# Side-chain changes in a minibinder designed against bacterial thioredoxin

The target was a bacterial thioredoxin, a small protein that reduces disulfide bonds in other proteins.

Target sequence: MAKAIEITDANFEEILKSDKPVLVDFWAEWCGPCKMIGPIVEELAGDYEGKAVIGKVDVDSNPAVASALGIRSIPTLMFFKGGQVVDKQVGAVPKAVLSQKLDAVL

Starting sequence of the 79-residue minibinder: GLEGMNKKEKKELEKIIEELAEALEKVVKEGKPVEAFSVAAKFYKIFEERFKNDPNYKRYRAVFKEEMEYEFRRFGILA

Here is the predicted structure of the unmutated complex.
């Protein structure tokens, strides 16, 4: 069963070079609402196996990515395709909202 | 903001930021903007190596994070 990958300051470049859409969940341990999103993101990793890259970035451990992208609040989910930001969702939302956004960029 | 920093630490941080900006400009000129994220990771490590044990680390880190975001925005990199 596919799981969301750990995205870090070290591997983000490689992840963005994917030929598939990329969904990134920006989170931190201190973030209560992020705990509601985490399991949803894991479900999406299974649902979109082979169709999209689904990953998580801990903003406390990976400040370079978070700073470069100007992440000011969490959870934030960012959608990438072709090395570009193509959609963004700030705050916790139902799985269906994230599924619709992923489907739109497949 | 660098104001309010020790003069020595200010000069060191400014040098790291200048080198970061030069590295970002290079990857943009080469048409490889996604590589900017590896540059960001490299310069965060350089920053951490110099400042992680400094009693003012949190303040310097906040400044460095703002400068990183500014440089990415100034060069039009992805975000």
């Amino acid at each position: 069963m596919a799981k969301a990958i750990e995205i870090t300051d070290a591997n983000f470049e490689e992840i963005l070079k994917s030929d598939k859409p990329v969904l990134v969940d920006f989170w931190a341990e201190w973030c209560g609402p992020c705990k509601m999103i985490g399991p949803i993101v894991e479900e999406l990793a299974g649902d979109y196996e082979g169709k999209a890259v689904i990953g998580k970035v801990d903003v406390d451990s990976n400040p370079a990515v978070a700073s470069a992208l100007g992440i000011r609040s969490i959870p934030t989910l960012m959608f990438f395709k072709g090395g570009q930001v193509v959609d963004k969702q700030v705050g916790a939302v139902p799985k269906a909202v994230l599924s619709q956004k992923l489907d739109a960029v497949l | 903001g660098l104001e309010g920093m020790n003069k020595k630490e200010k000069k060191e941080l400014e040098k790291i930021i200048e080198e970061l900006a030069e590295a970002l400009e290079k990857v943009v000129k080469e048409g490889k903007p996604v590589e900017a994220f590896s540059v960001a990771a490299k310069f965060y490590k350089i920053f951490e190596e110099r400042f992680k044990n400094d009693p003012n680390y949190k303040r310097y880190r906040a400044v460095f994070k703002e400068e990183m975001e500014y440089e990415f925005r100034r060069f039009g990199i992805l975000a």

The site lay mainly on two helical stretches of the target, Phe12 to Lys17 and Pro63 to Leu69, bordered by the loop residues Asp9, Gly70 and Arg72. The binder faced it with its second and third helices and its C-terminal loop. All structures and outcomes here were computed, and none was measured in an experiment. Each candidate was made from the best design so far, called the current lead, and compared with it.

1. Mutating alanine 41 to arginine and phenylalanine 72 to methionine lowered predicted affinity. In the binder's second helix, Ala41 had rested against target Asp9, while Phe72 in the third helix had met target Ala68. The candidate docked differently, with Arg41 forming a salt bridge and a backbone hydrogen bond to target Asp60, and Met72 touching target Trp30. Neither mutation could be blamed individually, and the starting design remained the current lead.

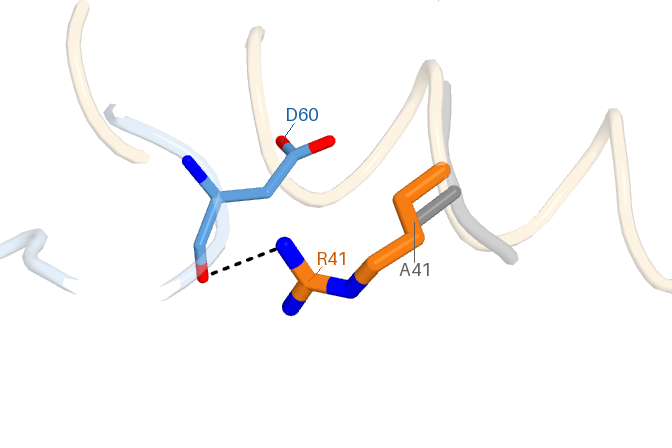
Alanine 41 to arginine near target Asp60, with the old binder laid onto the new pose, the old side chain in gray, the new in orange and the target residue in blue. Throughout, dashed lines are the polar contacts of just the one model drawn; a bond that most other predictions lack is treated as absent in the text.

2. Changing alanine 79 to tyrosine left predicted binding about the same. The binder's last residue had lacked a steady partner, whereas the tyrosine lay against target Val85. Binder Leu78 also gained a backbone hydrogen bond to Val85 and a contact with target Phe80, and binder Val34 reached target Gly83. These additions brought no clear benefit, and the mutation was not kept.

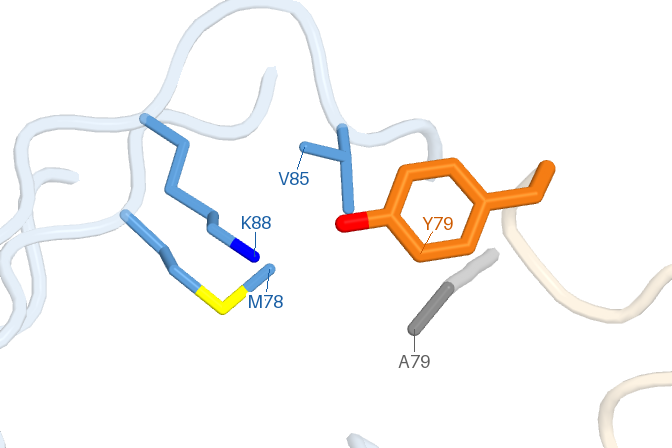
Alanine 79 to tyrosine beside target Met78, Val85 and Lys88, with the old binder laid onto the new pose.

3. Mutating leucine 78 to isoleucine raised predicted affinity greatly. This binder loop residue exchanged a contact with the target's polar Gln84 for one with its hydrophobic Leu69, and binder Val34 gained target Gly83. Isoleucine branches closer to the backbone than leucine, a shape that may have seated the loop better against the nonpolar surface. This candidate became the current lead.

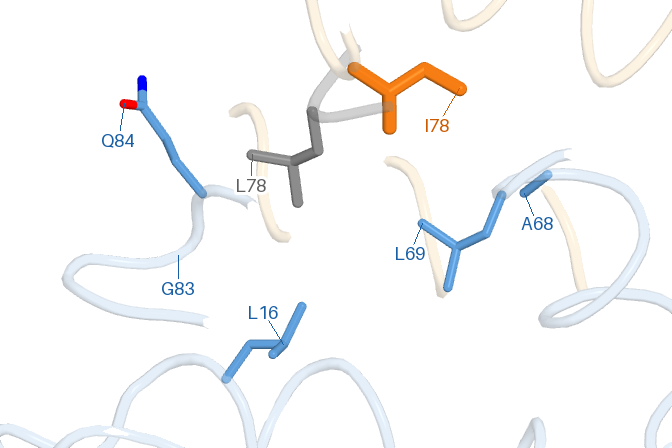
Leucine 78 to isoleucine among target Leu16, Ala68, Leu69, Gly83 and Gln84.

4. The pair glutamate 69 to glutamine and phenylalanine 72 to proline was strongly disfavored by the calculation. Binder Glu69 had touched target Gly70 and formed a salt bridge with target Arg72, while binder Phe72 had covered target Ala68. The candidate could not be placed reliably. Glutamine lacks the charge for that bridge and proline tends to break helices, so either could have contributed.

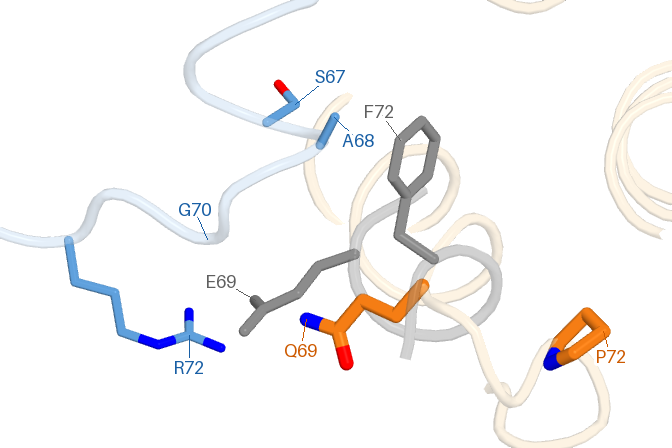
Glutamate 69 to glutamine and phenylalanine 72 to proline, overlaid on the earlier pose near target Ser67, Ala68, Gly70 and Arg72.

5. On changing phenylalanine 72 to tryptophan, predicted affinity fell sharply. No dependable binding arrangement emerged, although the binder residue was still aromatic. The space over target Ala68 probably suited a single ring better than the bulkier indole.

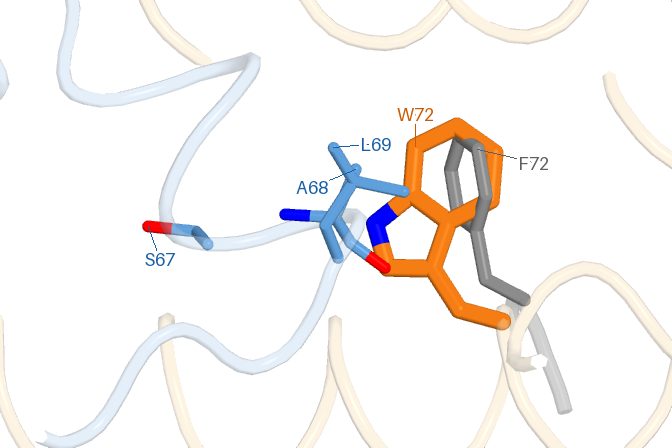
Phenylalanine 72 to tryptophan, overlaid on the earlier pose near target Ser67, Ala68 and Leu69.

6. Together, tyrosine 44 to tryptophan and glutamate 69 to aspartate were expected to reduce affinity greatly. Tyr44, in the binder's second helix, had lain on target Pro63 and Ala64, but this candidate's position was uncertain. The larger ring may have crowded that patch, or the shorter acid may have failed to reach target Arg72.

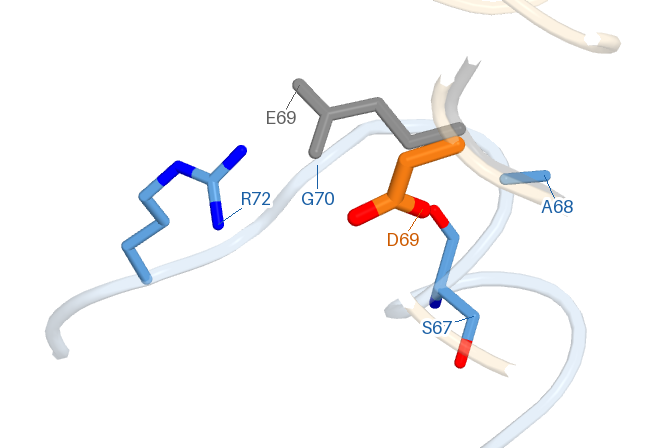
Glutamate 69 to aspartate, overlaid on the earlier pose near target Ser67, Ala68, Gly70 and Arg72.

7. Mutating alanine 79 to proline made little difference to predicted affinity. Like tyrosine before it, proline gave the binder's terminus a contact with target Val85, which again seemed to add little. The current lead kept its alanine.

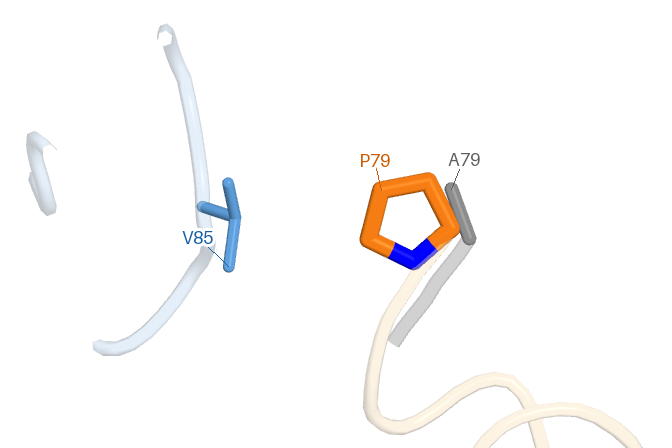
Alanine 79 to proline beside target Val85.

8. With glutamate 35 to arginine and isoleucine 78 to glutamine, the modelled interface deteriorated severely. Glu35, in the binder's second helix, had lain against target Glu13, and binder Ile78 against target Leu69. The candidate yielded no trustworthy complex. A polar amide would plausibly be a poor partner for Leu69, but its effect could not be separated from that of the arginine.

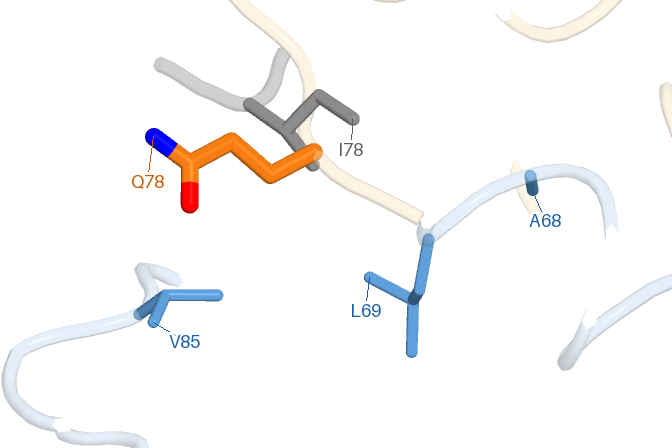
Isoleucine 78 to glutamine, overlaid on the earlier pose near target Ala68, Leu69 and Val85.

9. Combining tyrosine 44 to phenylalanine with alanine 79 to proline improved predicted binding. Phe44 kept the contacts with target Pro63 and Ala64, and Pro79 met target Val85. Because the proline alone had been neutral, the gain pointed to removal of the tyrosine hydroxyl, perhaps because a plain ring better matched this nonpolar patch. Both mutations joined Ile78 in the current lead.

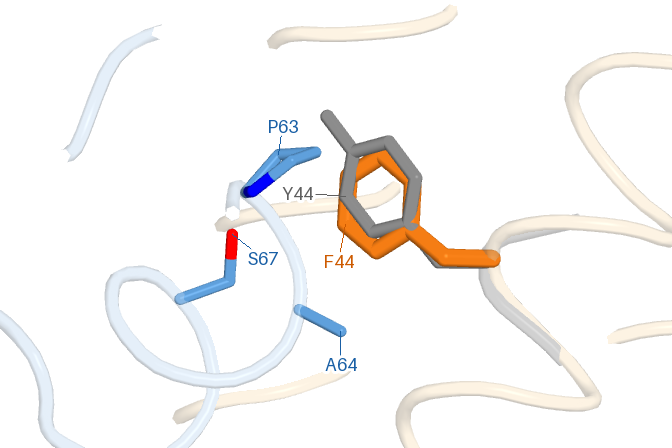
Tyrosine 44 to phenylalanine beside target Pro63, Ala64 and Ser67.

10. After mutation of arginine 61 to leucine and methionine 68 to leucine, predicted binding was essentially unchanged. In the binder's third helix, Arg61 had only grazed target Pro63, and Leu61 found no lasting partner. Leu68 covered target Ser67 and Ala68 as methionine had, suggesting that either hydrophobic side chain could serve. Neither mutation was carried forward.

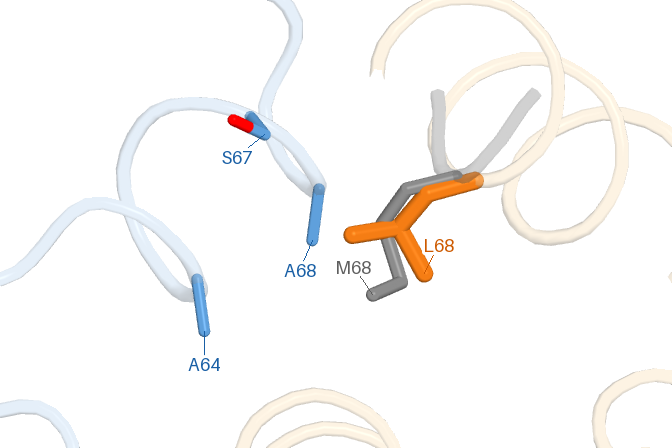
Methionine 68 to leucine beside target Ala64, Ser67 and Ala68.

11. Changing glutamate 35 to aspartate caused a large fall in predicted affinity. The shorter side chain stopped packing against target Glu13 but stayed near its negative charge, plausibly leaving repulsion with nothing to offset it. The binder also shifted: its Val34 lost target Glu13, Leu16 and Gly83, while its Ala36 gained target Ala68 and its Phe37 gained target Asp9 and Glu13.

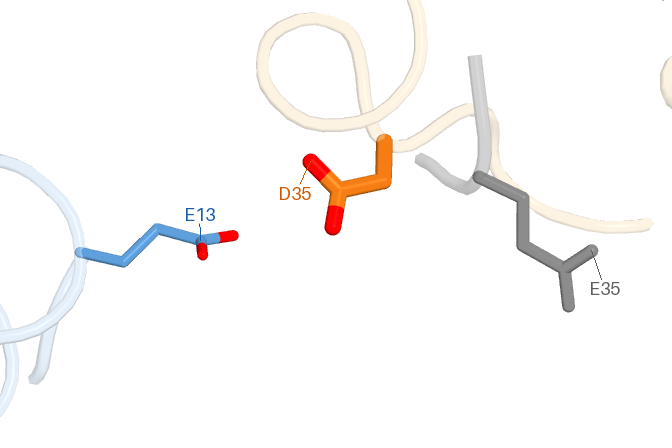
Glutamate 35 to aspartate near target Glu13, with the old binder laid onto the new pose.

12. Changing glutamate 35 to lysine left predicted affinity roughly level, and it was not adopted. Lysine preserved the packing against target Glu13 and removed the pairing of like charges, though no salt bridge appeared. Set beside the aspartate result, this suggested that reach mattered more than charge here.

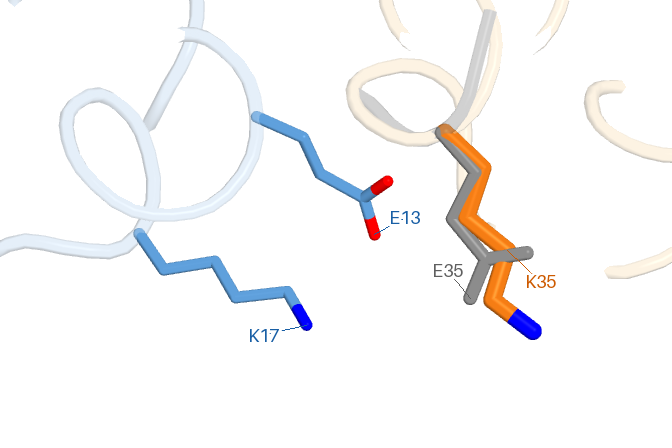
Glutamate 35 to lysine near target Glu13 and Lys17.

13. Mutating phenylalanine 37 to valine and phenylalanine 44 to tyrosine greatly reduced predicted binding. From the binder's second helix, Phe37 had spanned target Phe12, Leu16, Ala68 and Leu69, and the candidate lacked a credible docking position. Tyr44 had carried a smaller penalty earlier, so valine's inability to fill this hydrophobic pocket was the likely main cause, although it was not tested alone.

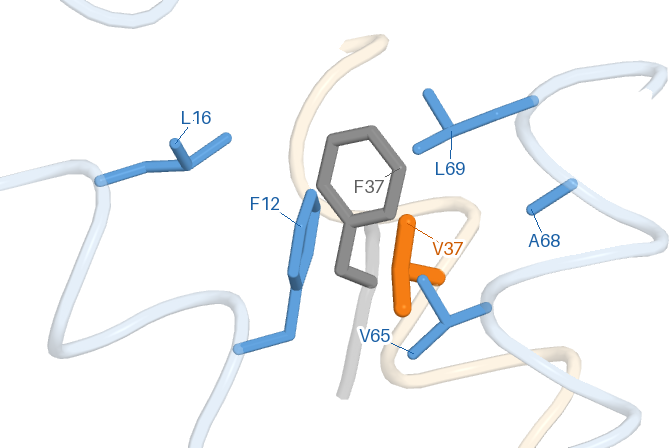
Phenylalanine 37 to valine among target Phe12, Leu16, Val65, Ala68 and Leu69.

14. Phenylalanine 44 to leucine, paired with isoleucine 78 to leucine, was heavily disfavored by the calculation. The mutations removed the ring from target Pro63 and Ala64 and reshaped the side chain facing target Leu69. Both positions stayed hydrophobic, yet the binder could not be positioned with confidence.

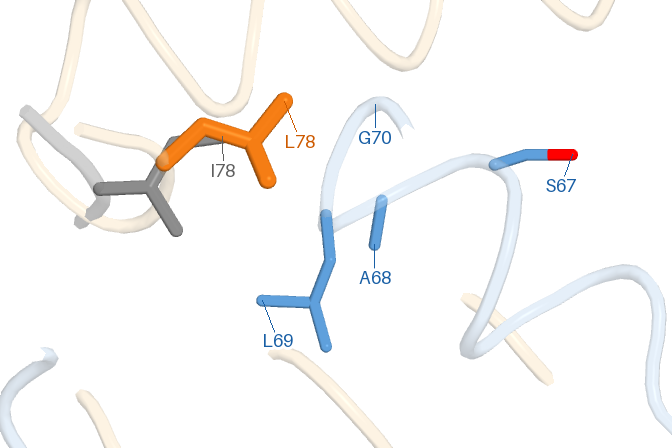
Isoleucine 78 to leucine, overlaid on the earlier pose near target Ser67, Ala68, Leu69 and Gly70.

15. The single mutation isoleucine 78 to leucine lowered predicted affinity steeply. Where Ile78 had sat on target Leu69, no reliable arrangement remained. This change was thus enough to produce a large loss, which left the effect of Leu44 in the previous candidate unknown.

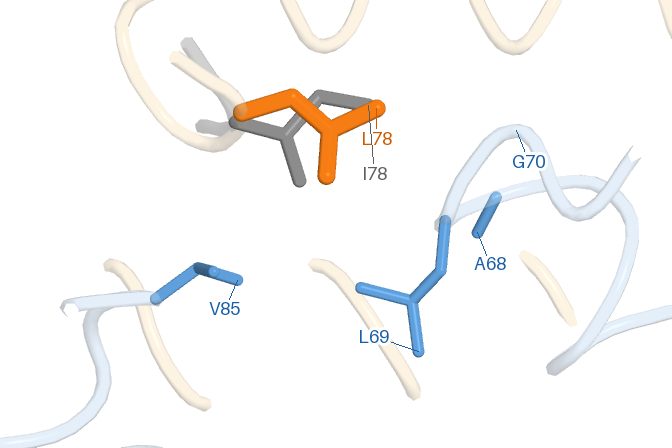
Isoleucine 78 to leucine near target Ala68, Leu69, Gly70 and Val85.

16. When alanine 41 to arginine accompanied isoleucine 78 to leucine, the modelled interface deteriorated greatly. Arg41 touched target Ala10 as well as alanine's old partner, Asp9, and Leu78 retained target Leu69. These contacts did not explain the loss. Leu78 had been costly by itself, so merely touching Leu69 seemed insufficient, and the arginine's role stayed unclear.

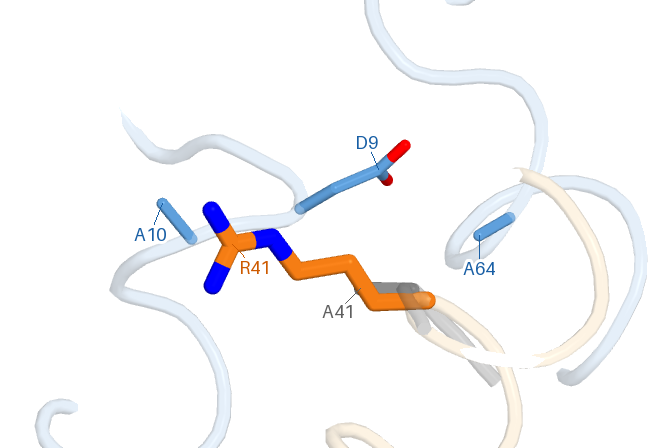
Alanine 41 to arginine near target Asp9, Ala10 and Ala64.

17. Glutamate 35 to aspartate plus alanine 40 to leucine was expected to reduce affinity by a wide margin. Binder Ala40, in the second helix, had only brushed target Ala64 and Ala68, and the candidate's placement was unresolved. Leucine might have crowded that gap, but Asp35 alone had already caused a large loss.

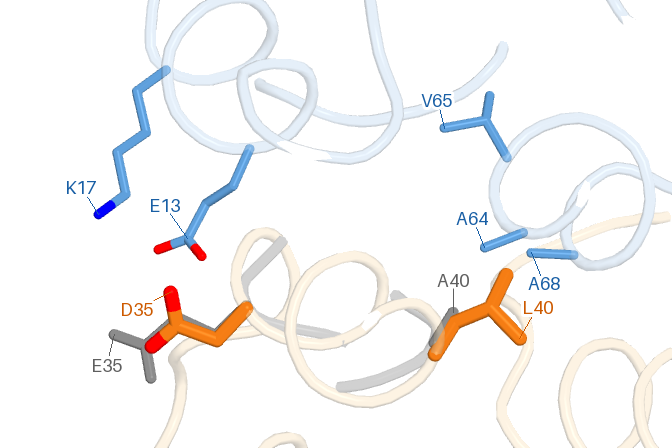
Alanine 40 to leucine and glutamate 35 to aspartate, overlaid on the earlier pose near target Glu13, Lys17, Ala64, Val65 and Ala68.

18. Mutating valine 34 to leucine had no clear effect on predicted binding. This residue in the binder's second helix kept target Leu16 and Gly83 while trading target Glu13 for Lys17. The edge of the site apparently had room for either side chain, and valine was retained.

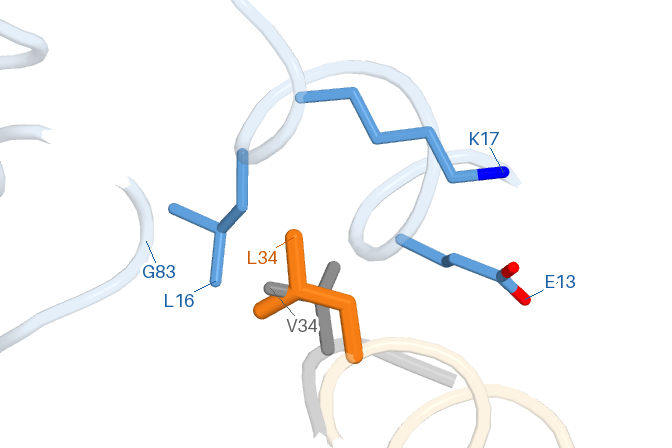
Valine 34 to leucine among target Glu13, Leu16, Lys17 and Gly83.

The best design overall was candidate 9, carrying tyrosine 44 to phenylalanine, leucine 78 to isoleucine and alanine 79 to proline. Its interface was modelled with confidence, and its predicted binding was far better than that of the start.

Final sequence: GLEGMNKKEKKELEKIIEELAEALEKVVKEGKPVEAFSVAAKFFKIFEERFKNDPNYKRYRAVFKEEMEYEFRRFGIIP

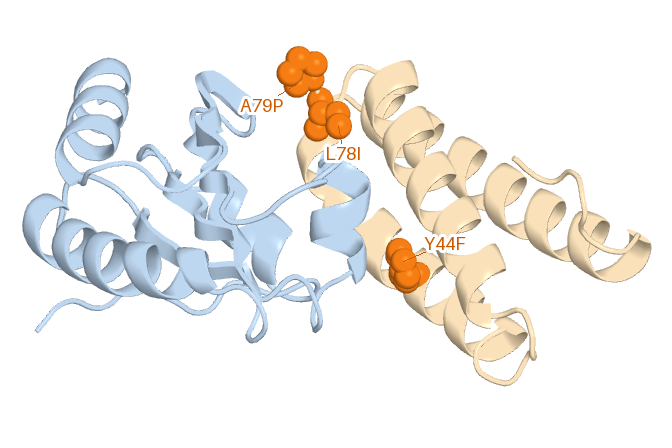
The final complex, with the target in pale blue, the binder in pale orange and the side chains that differ from the start as orange spheres.

Against this target, the predictions favored closely fitted hydrophobic side chains on the binder: isoleucine at 78 against target Leu69, phenylalanine at 44 over target Pro63 and Ala64, and phenylalanine at 72 on target Ala68. Binder Phe37, between the two target helices, probably anchored the interface too. At position 35 they favored a long side chain, glutamate or lysine, beside target Glu13. The final model also kept a hydrogen bond from binder Ser38 to target Glu13 and a salt bridge from binder Glu69 to target Arg72, though neither was tested in isolation.

Binder positions 34, 61, 68 and 79 tolerated the substitutions tried. The calculation most clearly disfavored leucine at 78, tryptophan at 72 and aspartate at 35. Each preserved the chemical class of the residue it replaced, so the predictions appeared to favor a match in side-chain length, size and branching as well as in chemistry.